Binding a Parcubacteria glycosyltransferase-like domain with a helical minibinder

How can a small, soluble protein cover an exposed patch of aromatic and aliphatic side chains while satisfying the polar groups in and around it? This is the problem posed by a glycosyltransferase subfamily 4-like N-terminal domain-containing protein from the Parcubacteria group, where a greasy helical face adjoins tyrosine hydroxyls, open loop backbone and basic side chains. Every structure and binding outcome described here comes from computation, not experiment.

Target sequence: MRVIHVIPSAFEYFDDIRSRAFKLLDGLHKLGVETEAFTLQYGTPNKAEKSSIKQASPSIHNFIGSFDINSAIENFSDFDIVHLHCPFFGAAGKILRWKKLHPDTPLVLTYYRDVRIVDLMSFFIKLYNGYYLPKFFKLADAVDQFKADDRSLESIAADTILVYNSFWSQKT

Starting binder, 83 residues: DRDDIIDEIWEQLEELAEKLFEGGFDKKNSSKQRQLFYKLYEAFKELIKIIEDDDDDDDVDDLLEELQDKIKKYYRKYFEKEK

Folding the sequences together gives this model.
């Protein structure tokens, strides 16, 4: 089973989501799921951001700028599952068009929280997600709302694998 | 169709945001970066207004085209080469 994860951009607005997503990828990898990651970087990552990305998982592929995104999306159909971490910023329209053209490839969403408004850019990001997230919820094959509970990362990863396996049992 | 045009406008706005954050978010705010941020904000407000008024028939497509042209002008203004 090969899963590609779409992780929010390198904007500071998503640091918590990005951190949780990379920890999930590590947990899935330890449980035998072949995972790759796609993240769109706006701007040049600073030294701390580069170190954080390198520590996450050996299967993580970082794409810089909007020009790399078409290459990443062209490869989504080579995976068994696409897992989108929300809210996010960038490539939403392209991913929606990909899903409409490839309805047989499962799309899993993890929704962590609303966008926090702290400045004008975060307000834009909130409007962006306000437009796109309903469209993704409508097309998604599974939606996982993240809950800040006492479950370990290993338990969360195991629960995620149960969702992935549900698509395989239906393909017979 | 109309959703494809709206997606293209969002993609153009994404590219402007990329240029705004080029070189890191916590760097100095130049006058150019502040002007681009204001233009980005006004474009977002205009796009949302057009989407909310989309039950007003044929005018929506014209408004979307005008917005696309404005965004292209902003891109040229802030990223064209000047000597």
């Amino acid at each position: 089973m090969r899963v590609i994860h779409v992780i929010p951009s390198a904007f500071e607005y998503f640091d918590d989501i990005r951190s949780r997503a990379f920890k999930l990828l590590d947990g899935l990898h330890k449980l035998g799921v072949e995972t790759e990651a796609f993240t769109l970087q706006y701007g040049t990552p600073n030294k701390a951001e580069k170190s954080s990305i390198k520590q996450a998982s050996p299967s993580i592929h970082n794409f810089i700028g909007s020009f790399d995104i078409n290459s990443a999306i062209e490869n989504f159909s080579d995976f068994d599952i696409v897992h989108l971490h929300c809210p996010f910023f960038g490539a939403a329209g392209k991913i929606l068009r990909w899903k409409k053209l490839h309805p047989d490839t499962p799309l899993v969403l993890t929704y962590y929280r609303d966008v926090r408004i702290v400045d004008l850019m975060s307000f834009f990001i909130k409007l962006y997600n306000g437009y796109y997230l309903p469209k993704f919820f409508k097309l998604a094959d599974a939606v996982d709302q993240f809950k800040a509970d006492d479950r370990s990362l290993e338990s969360i990863a195991a629960d995620t694998i149960l969702v992935y396996n549900s698509f395989w049992s239906q393909k017979t | 169709d109309r959703d494809d045009i709206i997606d293209e406008i969002w993609e153009q706005l994404e590219e402007l945001a990329e240029k705004l954050f080029e070189g890191g978010f916590d760097k100095k705010n130049s006058s150019k970066q502040r002007q681009l941020f204001y233009k980005l904000y006004e474009a977002f407000k205009e796009l949302i207004k057009i989407i909310e008024d989309d039950d007003d028939d044929d005018d929506v497509d014209d408004l979307l085209e005008e917005l696309q042209d404005k965004i292209k002008k902003y891109y040229r203004k802030y990223f064209e080469k000047e000597k």

The starting binder leans on its first helix. Its W10 lies among target F124, Y128, Y131 and Y132, while its A17 and F21 cover target M121. Binder D7 hydrogen-bonds to target Y132, E11 pairs with target K94, and E14 hydrogen-bonds to the target's Y128 and A91 backbone. Each mutant is compared with the reference, the best design up to that point.

Mutant 1. E18→L + F44→K + I51→L is predicted to bind worse. Leucine at 18 rests against target Y42 as glutamate does, and positions 44 and 51, on the second helix, have no persistent target contact before or after. The binder shifts, bringing its W10 and L67 onto target L127 and drawing D7 off target G93. The loss cannot be assigned to any one substitution.

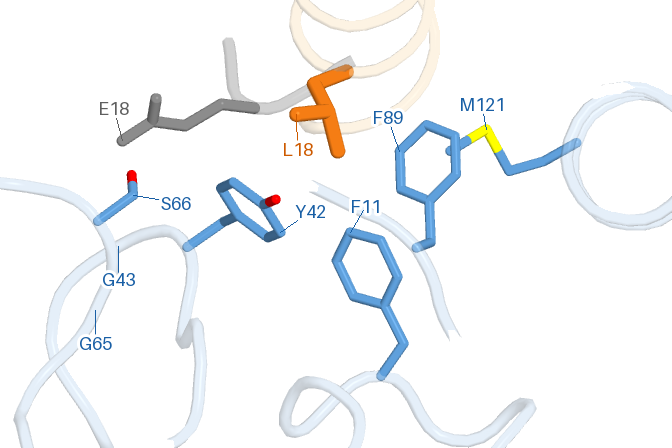
E18→L near target Y42 and G43, with the old side chain in gray, the new one in orange and target residues in blue. Dashes in these pictures mark polar contacts in a single prediction; a bond that most other predictions lack is treated as absent in the text.

Mutant 2. I6→Y + D7→H + W10→Y is expected to be a far weaker binder. In the reference, these neighbours on the first helix supply contact with target Y131, the hydrogen bond to target Y132 and a broad indole ring for the aromatic cluster. The mutant cannot be placed reliably on the target. Disruption of this fitted patch is a plausible cause, though the substitutions cannot be separated.

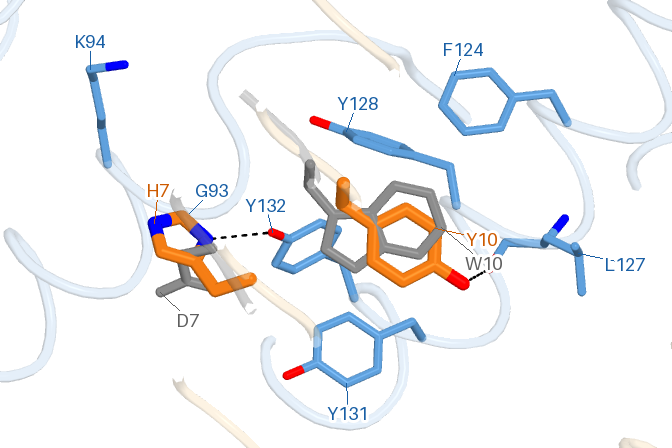
W10→Y and D7→H beside target G93, Y128, Y131 and Y132.

Mutant 3. For L40→T, the predicted effect is negative. Neither residue keeps a contact with the target from this second-helix position, so contacts do not explain the result. Threonine, being polar and β-branched, may support the helix less well.

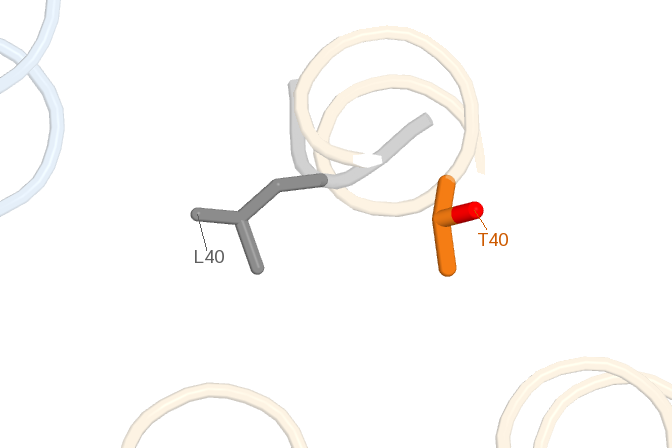
L40→T, with the old binder laid onto the new pose and no target residue near enough to draw.

Mutant 4. D7→S + E14→H is predicted to be severely damaging. It removes the carboxylates that hydrogen-bond to the target's Y132, Y128 and A91 backbone, and no dependable bound arrangement emerges. Serine may be too short, and histidine poorly shaped, to take over those roles.

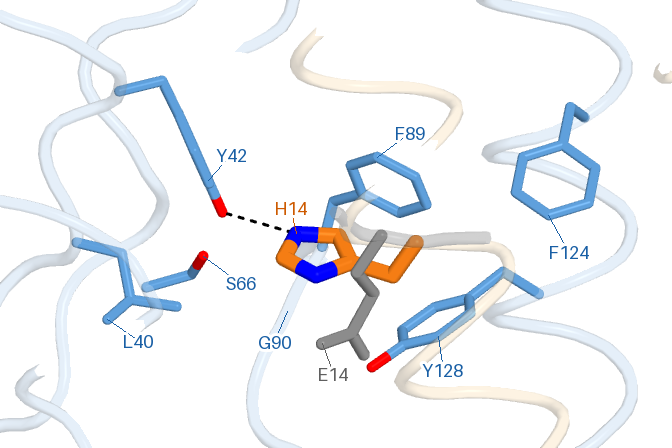
E14→H amid target Y42, F89, G90 and Y128.

Mutant 5. With E14→K alone, the design is predicted to bind far worse. The reference glutamate fits against target Y42, F89 and G90, where it can accept hydrogen bonds from the A91 backbone and the Y128 hydroxyl. The lysine mutant has no well-defined placement, probably because an ammonium group can donate hydrogen bonds but cannot accept them.

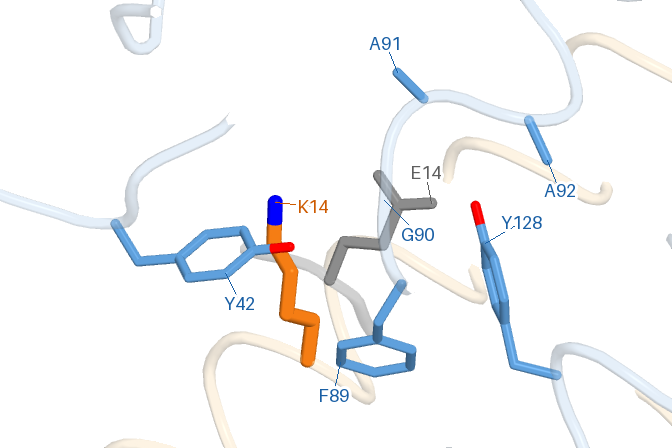
E14→K next to target F89, G90, A91 and Y128.

Mutant 6. A17→V + F21→Y is expected to be a stronger binder and becomes the reference. Valine keeps alanine's contacts with target F89 and M121 and also reaches F124. Tyrosine, a turn further along the first helix, stays on target M121, adds target F11 and hydrogen-bonds to the target's E12 backbone. Binder L40 takes over from W10 and L13 on target F124, and binder F44 meets target L127. Fuller packing, the new hydrogen bond or both may account for the gain.

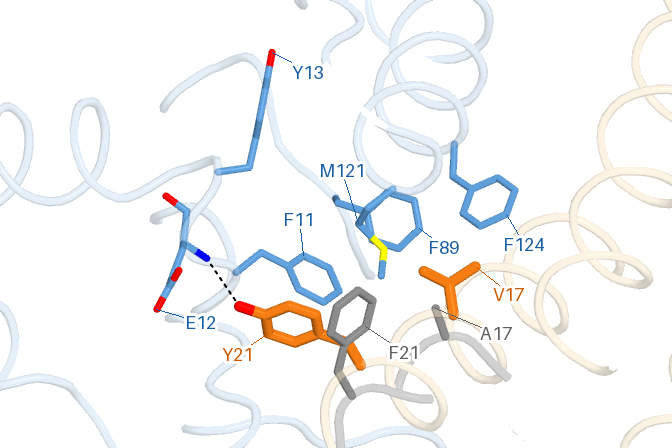
A17→V and F21→Y with target F11, E12, F89, M121 and F124.

Mutant 7. F37→H is predicted to be advantageous and is carried forward. Phenylalanine at this second-helix position touches target L120, M121 and F124, whereas histidine retains only L120. Elsewhere, binder E11 gains contact with target K94. The contacts offer no clear explanation, although a smaller, more polar ring may let the helices settle more comfortably.

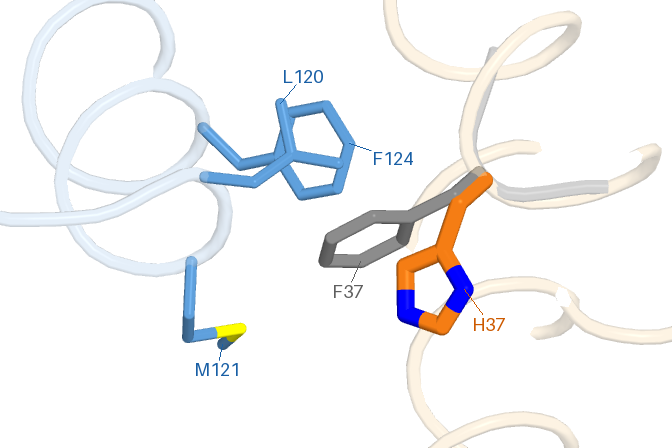
F37→H facing target L120, M121 and F124.

Mutant 8. The predicted effect of F44→L + K45→L is negative. Leucine at 44 preserves the contacts with target F124 and L127, while leucine at 45 gives up lysine's glancing touch on target F123. Binder W10 also leaves target L127. Losing an aromatic ring may loosen the patch, but this pair alone cannot establish that.

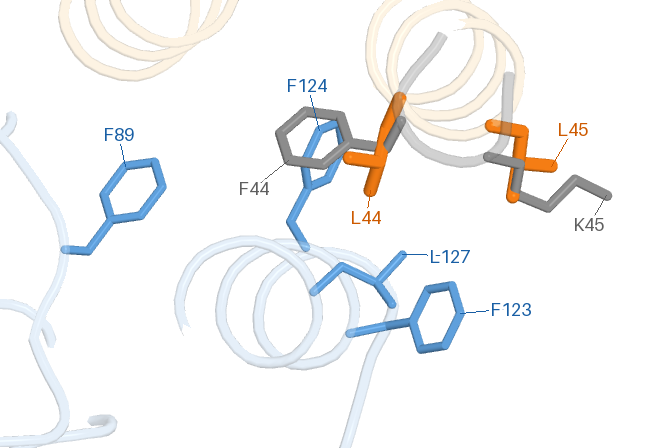
F44→L and K45→L near target F89, F123, F124 and L127.

Mutant 9. D7→E is predicted to bind much worse. In the reference, aspartate sits against target G93, forms a salt bridge with target R97 and hydrogen-bonds to target Y132. Glutamate keeps only the salt bridge, and the binder moves, losing the packing of W10 on target L127 and of E11 on target K94. Since the charge is unchanged, the extra methylene appears to be the difficulty.

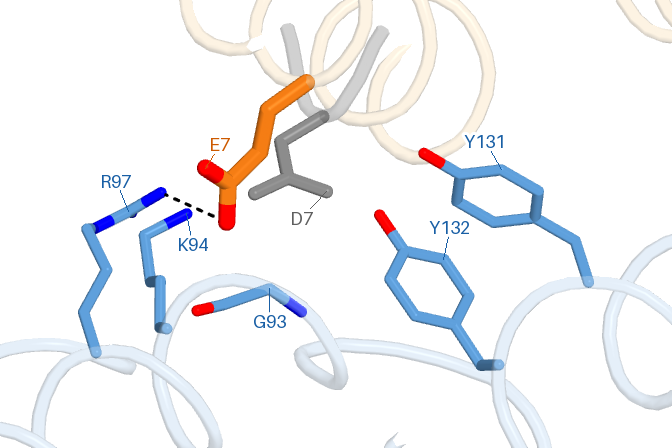
D7→E beside target G93, R97 and Y132.

Mutant 10. On its own, F44→L is predicted to be damaging. Leucine retains target F124 and L127 and adds F123, and binder W10 and L13 regain target F124, while binder I48 loses target L127. More contacts need not mean a better fit: a flat ring probably suits this aromatic surface better. This substitution could by itself explain mutant 8.

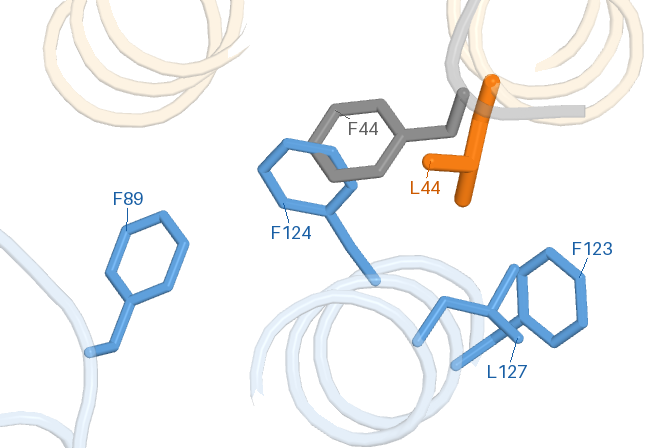
F44→L among target F89, F123, F124 and L127.

Mutant 11. E14→D + E18→H + F44→I is expected to be a much weaker binder. Aspartate at 14 merely grazes the target loops and loses the hydrogen bonds to target A91 and Y128. Histidine at 18 keeps target Y42 and adds F67, and isoleucine at 44 keeps target F124 and L127. Binder L40 and I51 lose target F124 and Y131, respectively. Insufficient reach at 14 is a likely contributor, though it is not isolated.

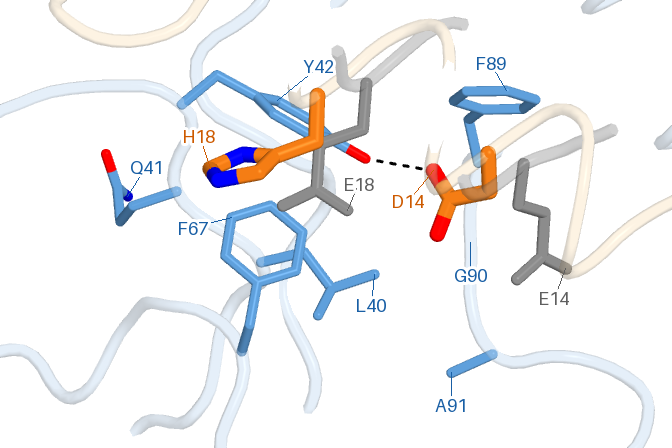
E14→D and E18→H with target Y42, F67, F89, G90 and A91.

Mutant 12. For D7→E + F79→V, the predicted effect is strongly negative. Glutamate again pairs with target R97, but leaves G93 and touches Y132 without a hydrogen bond. Position 79, on the third helix, has no lasting target contact in either form. The resemblance to mutant 9 points to position 7.

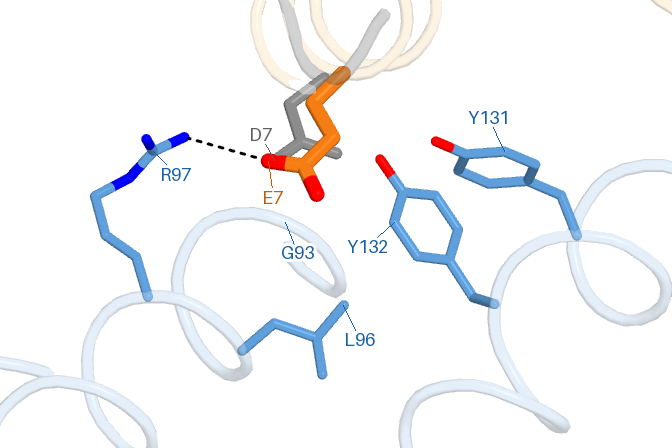
D7→E near target G93, R97, Y131 and Y132.

Mutant 13. D3→Q + E14→N + F44→I is predicted to bind worse. Glutamine at 3 turns a faint contact with target Y131 into a hydrogen bond. Asparagine at 14 lies among target aromatic rings without glutamate's hydrogen bonds, and isoleucine at 44 loses target L127. The binder shifts, and its E11 now hydrogen-bonds to the target's Y42 and A91 backbone, perhaps partly replacing the missing carboxylate.

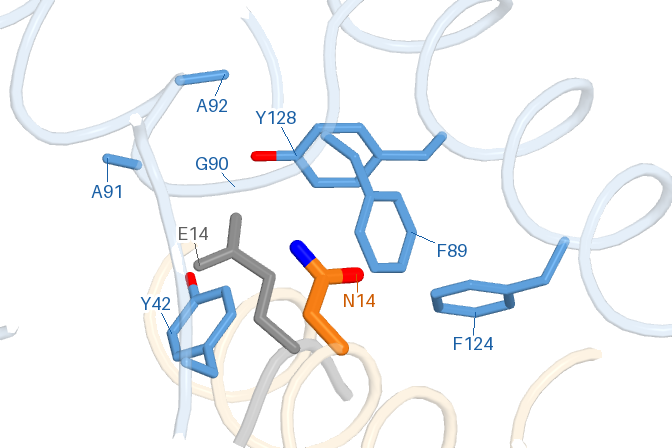
E14→N amid target Y42, F89, A91, F124 and Y128.

Mutant 14. S30→K + K45→L is predicted to be tolerated, with essentially no change, and the reference stands. Loop position 30 has no stable target contact either way. Leucine at 45 rests more fully on target F123 than lysine does, without evident benefit to the pair.

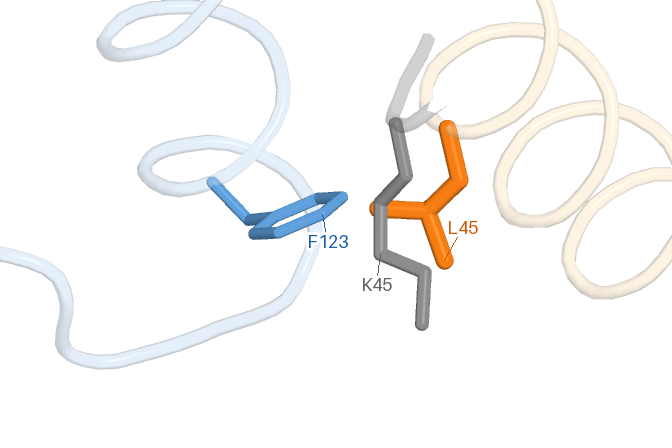
K45→L beside target F123.

Mutant 15. E18→D + Q33→S + Y41→R is predicted to bind better, and all three substitutions are kept. Aspartate at 18 stays against target Y42 and adds a hydrogen bond to the target's G43 backbone. On the second helix, position 33 still lacks a persistent contact, and arginine at 41 retains target L120 but releases F123. Binder E14 gains packing on target Y42, while E11 loses it on target K94. The new hydrogen bond is a reasonable explanation, but D18 is not tested alone.

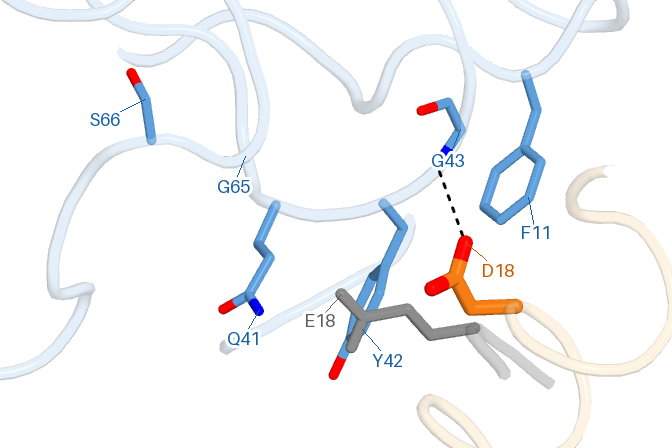
E18→D near target Q41, Y42 and G43.

The best design overall is mutant 15, which carries A17→V + E18→D + F21→Y + Q33→S + F37→H + Y41→R and is expected to be a far stronger binder than the start.

Final binder sequence: DRDDIIDEIWEQLEELVDKLYEGGFDKKNSSKSRQLHYKLREAFKELIKIIEDDDDDDDVDDLLEELQDKIKKYYRKYFEKEK

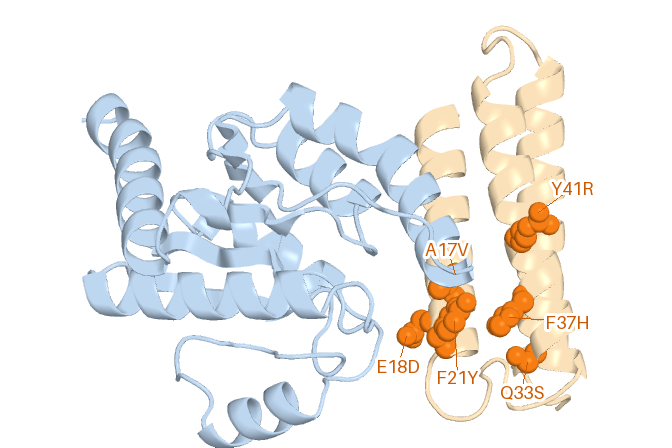
The final complex, with the target in pale blue, the binder in pale orange and the side chains that differ from the start as orange spheres.

For this target, the predictions favor a hydrophobic centre bordered by carboxylates of particular lengths. On the binder's first helix, they favor aspartate at 7 for target R97 and Y132, and glutamate at 14 for the target's Y42, Y128 and A91 backbone. Between these, W10 covers target L127, Y128, Y131 and Y132, while binder D4 and E11 pair with target R97 and K94. Valine at 17, tyrosine at 21 and aspartate at 18 are favored within the combinations tried. On the second helix, the predictions prefer histidine at 37 beside target L120, leucine at 40 on target F124, and phenylalanine at 44 against target F89, F124 and L127. They argue against lengthening the acid at 7, reversing the charge at 14 or probably shortening that side chain, placing threonine at 40, and exchanging the ring at 44 for an aliphatic group.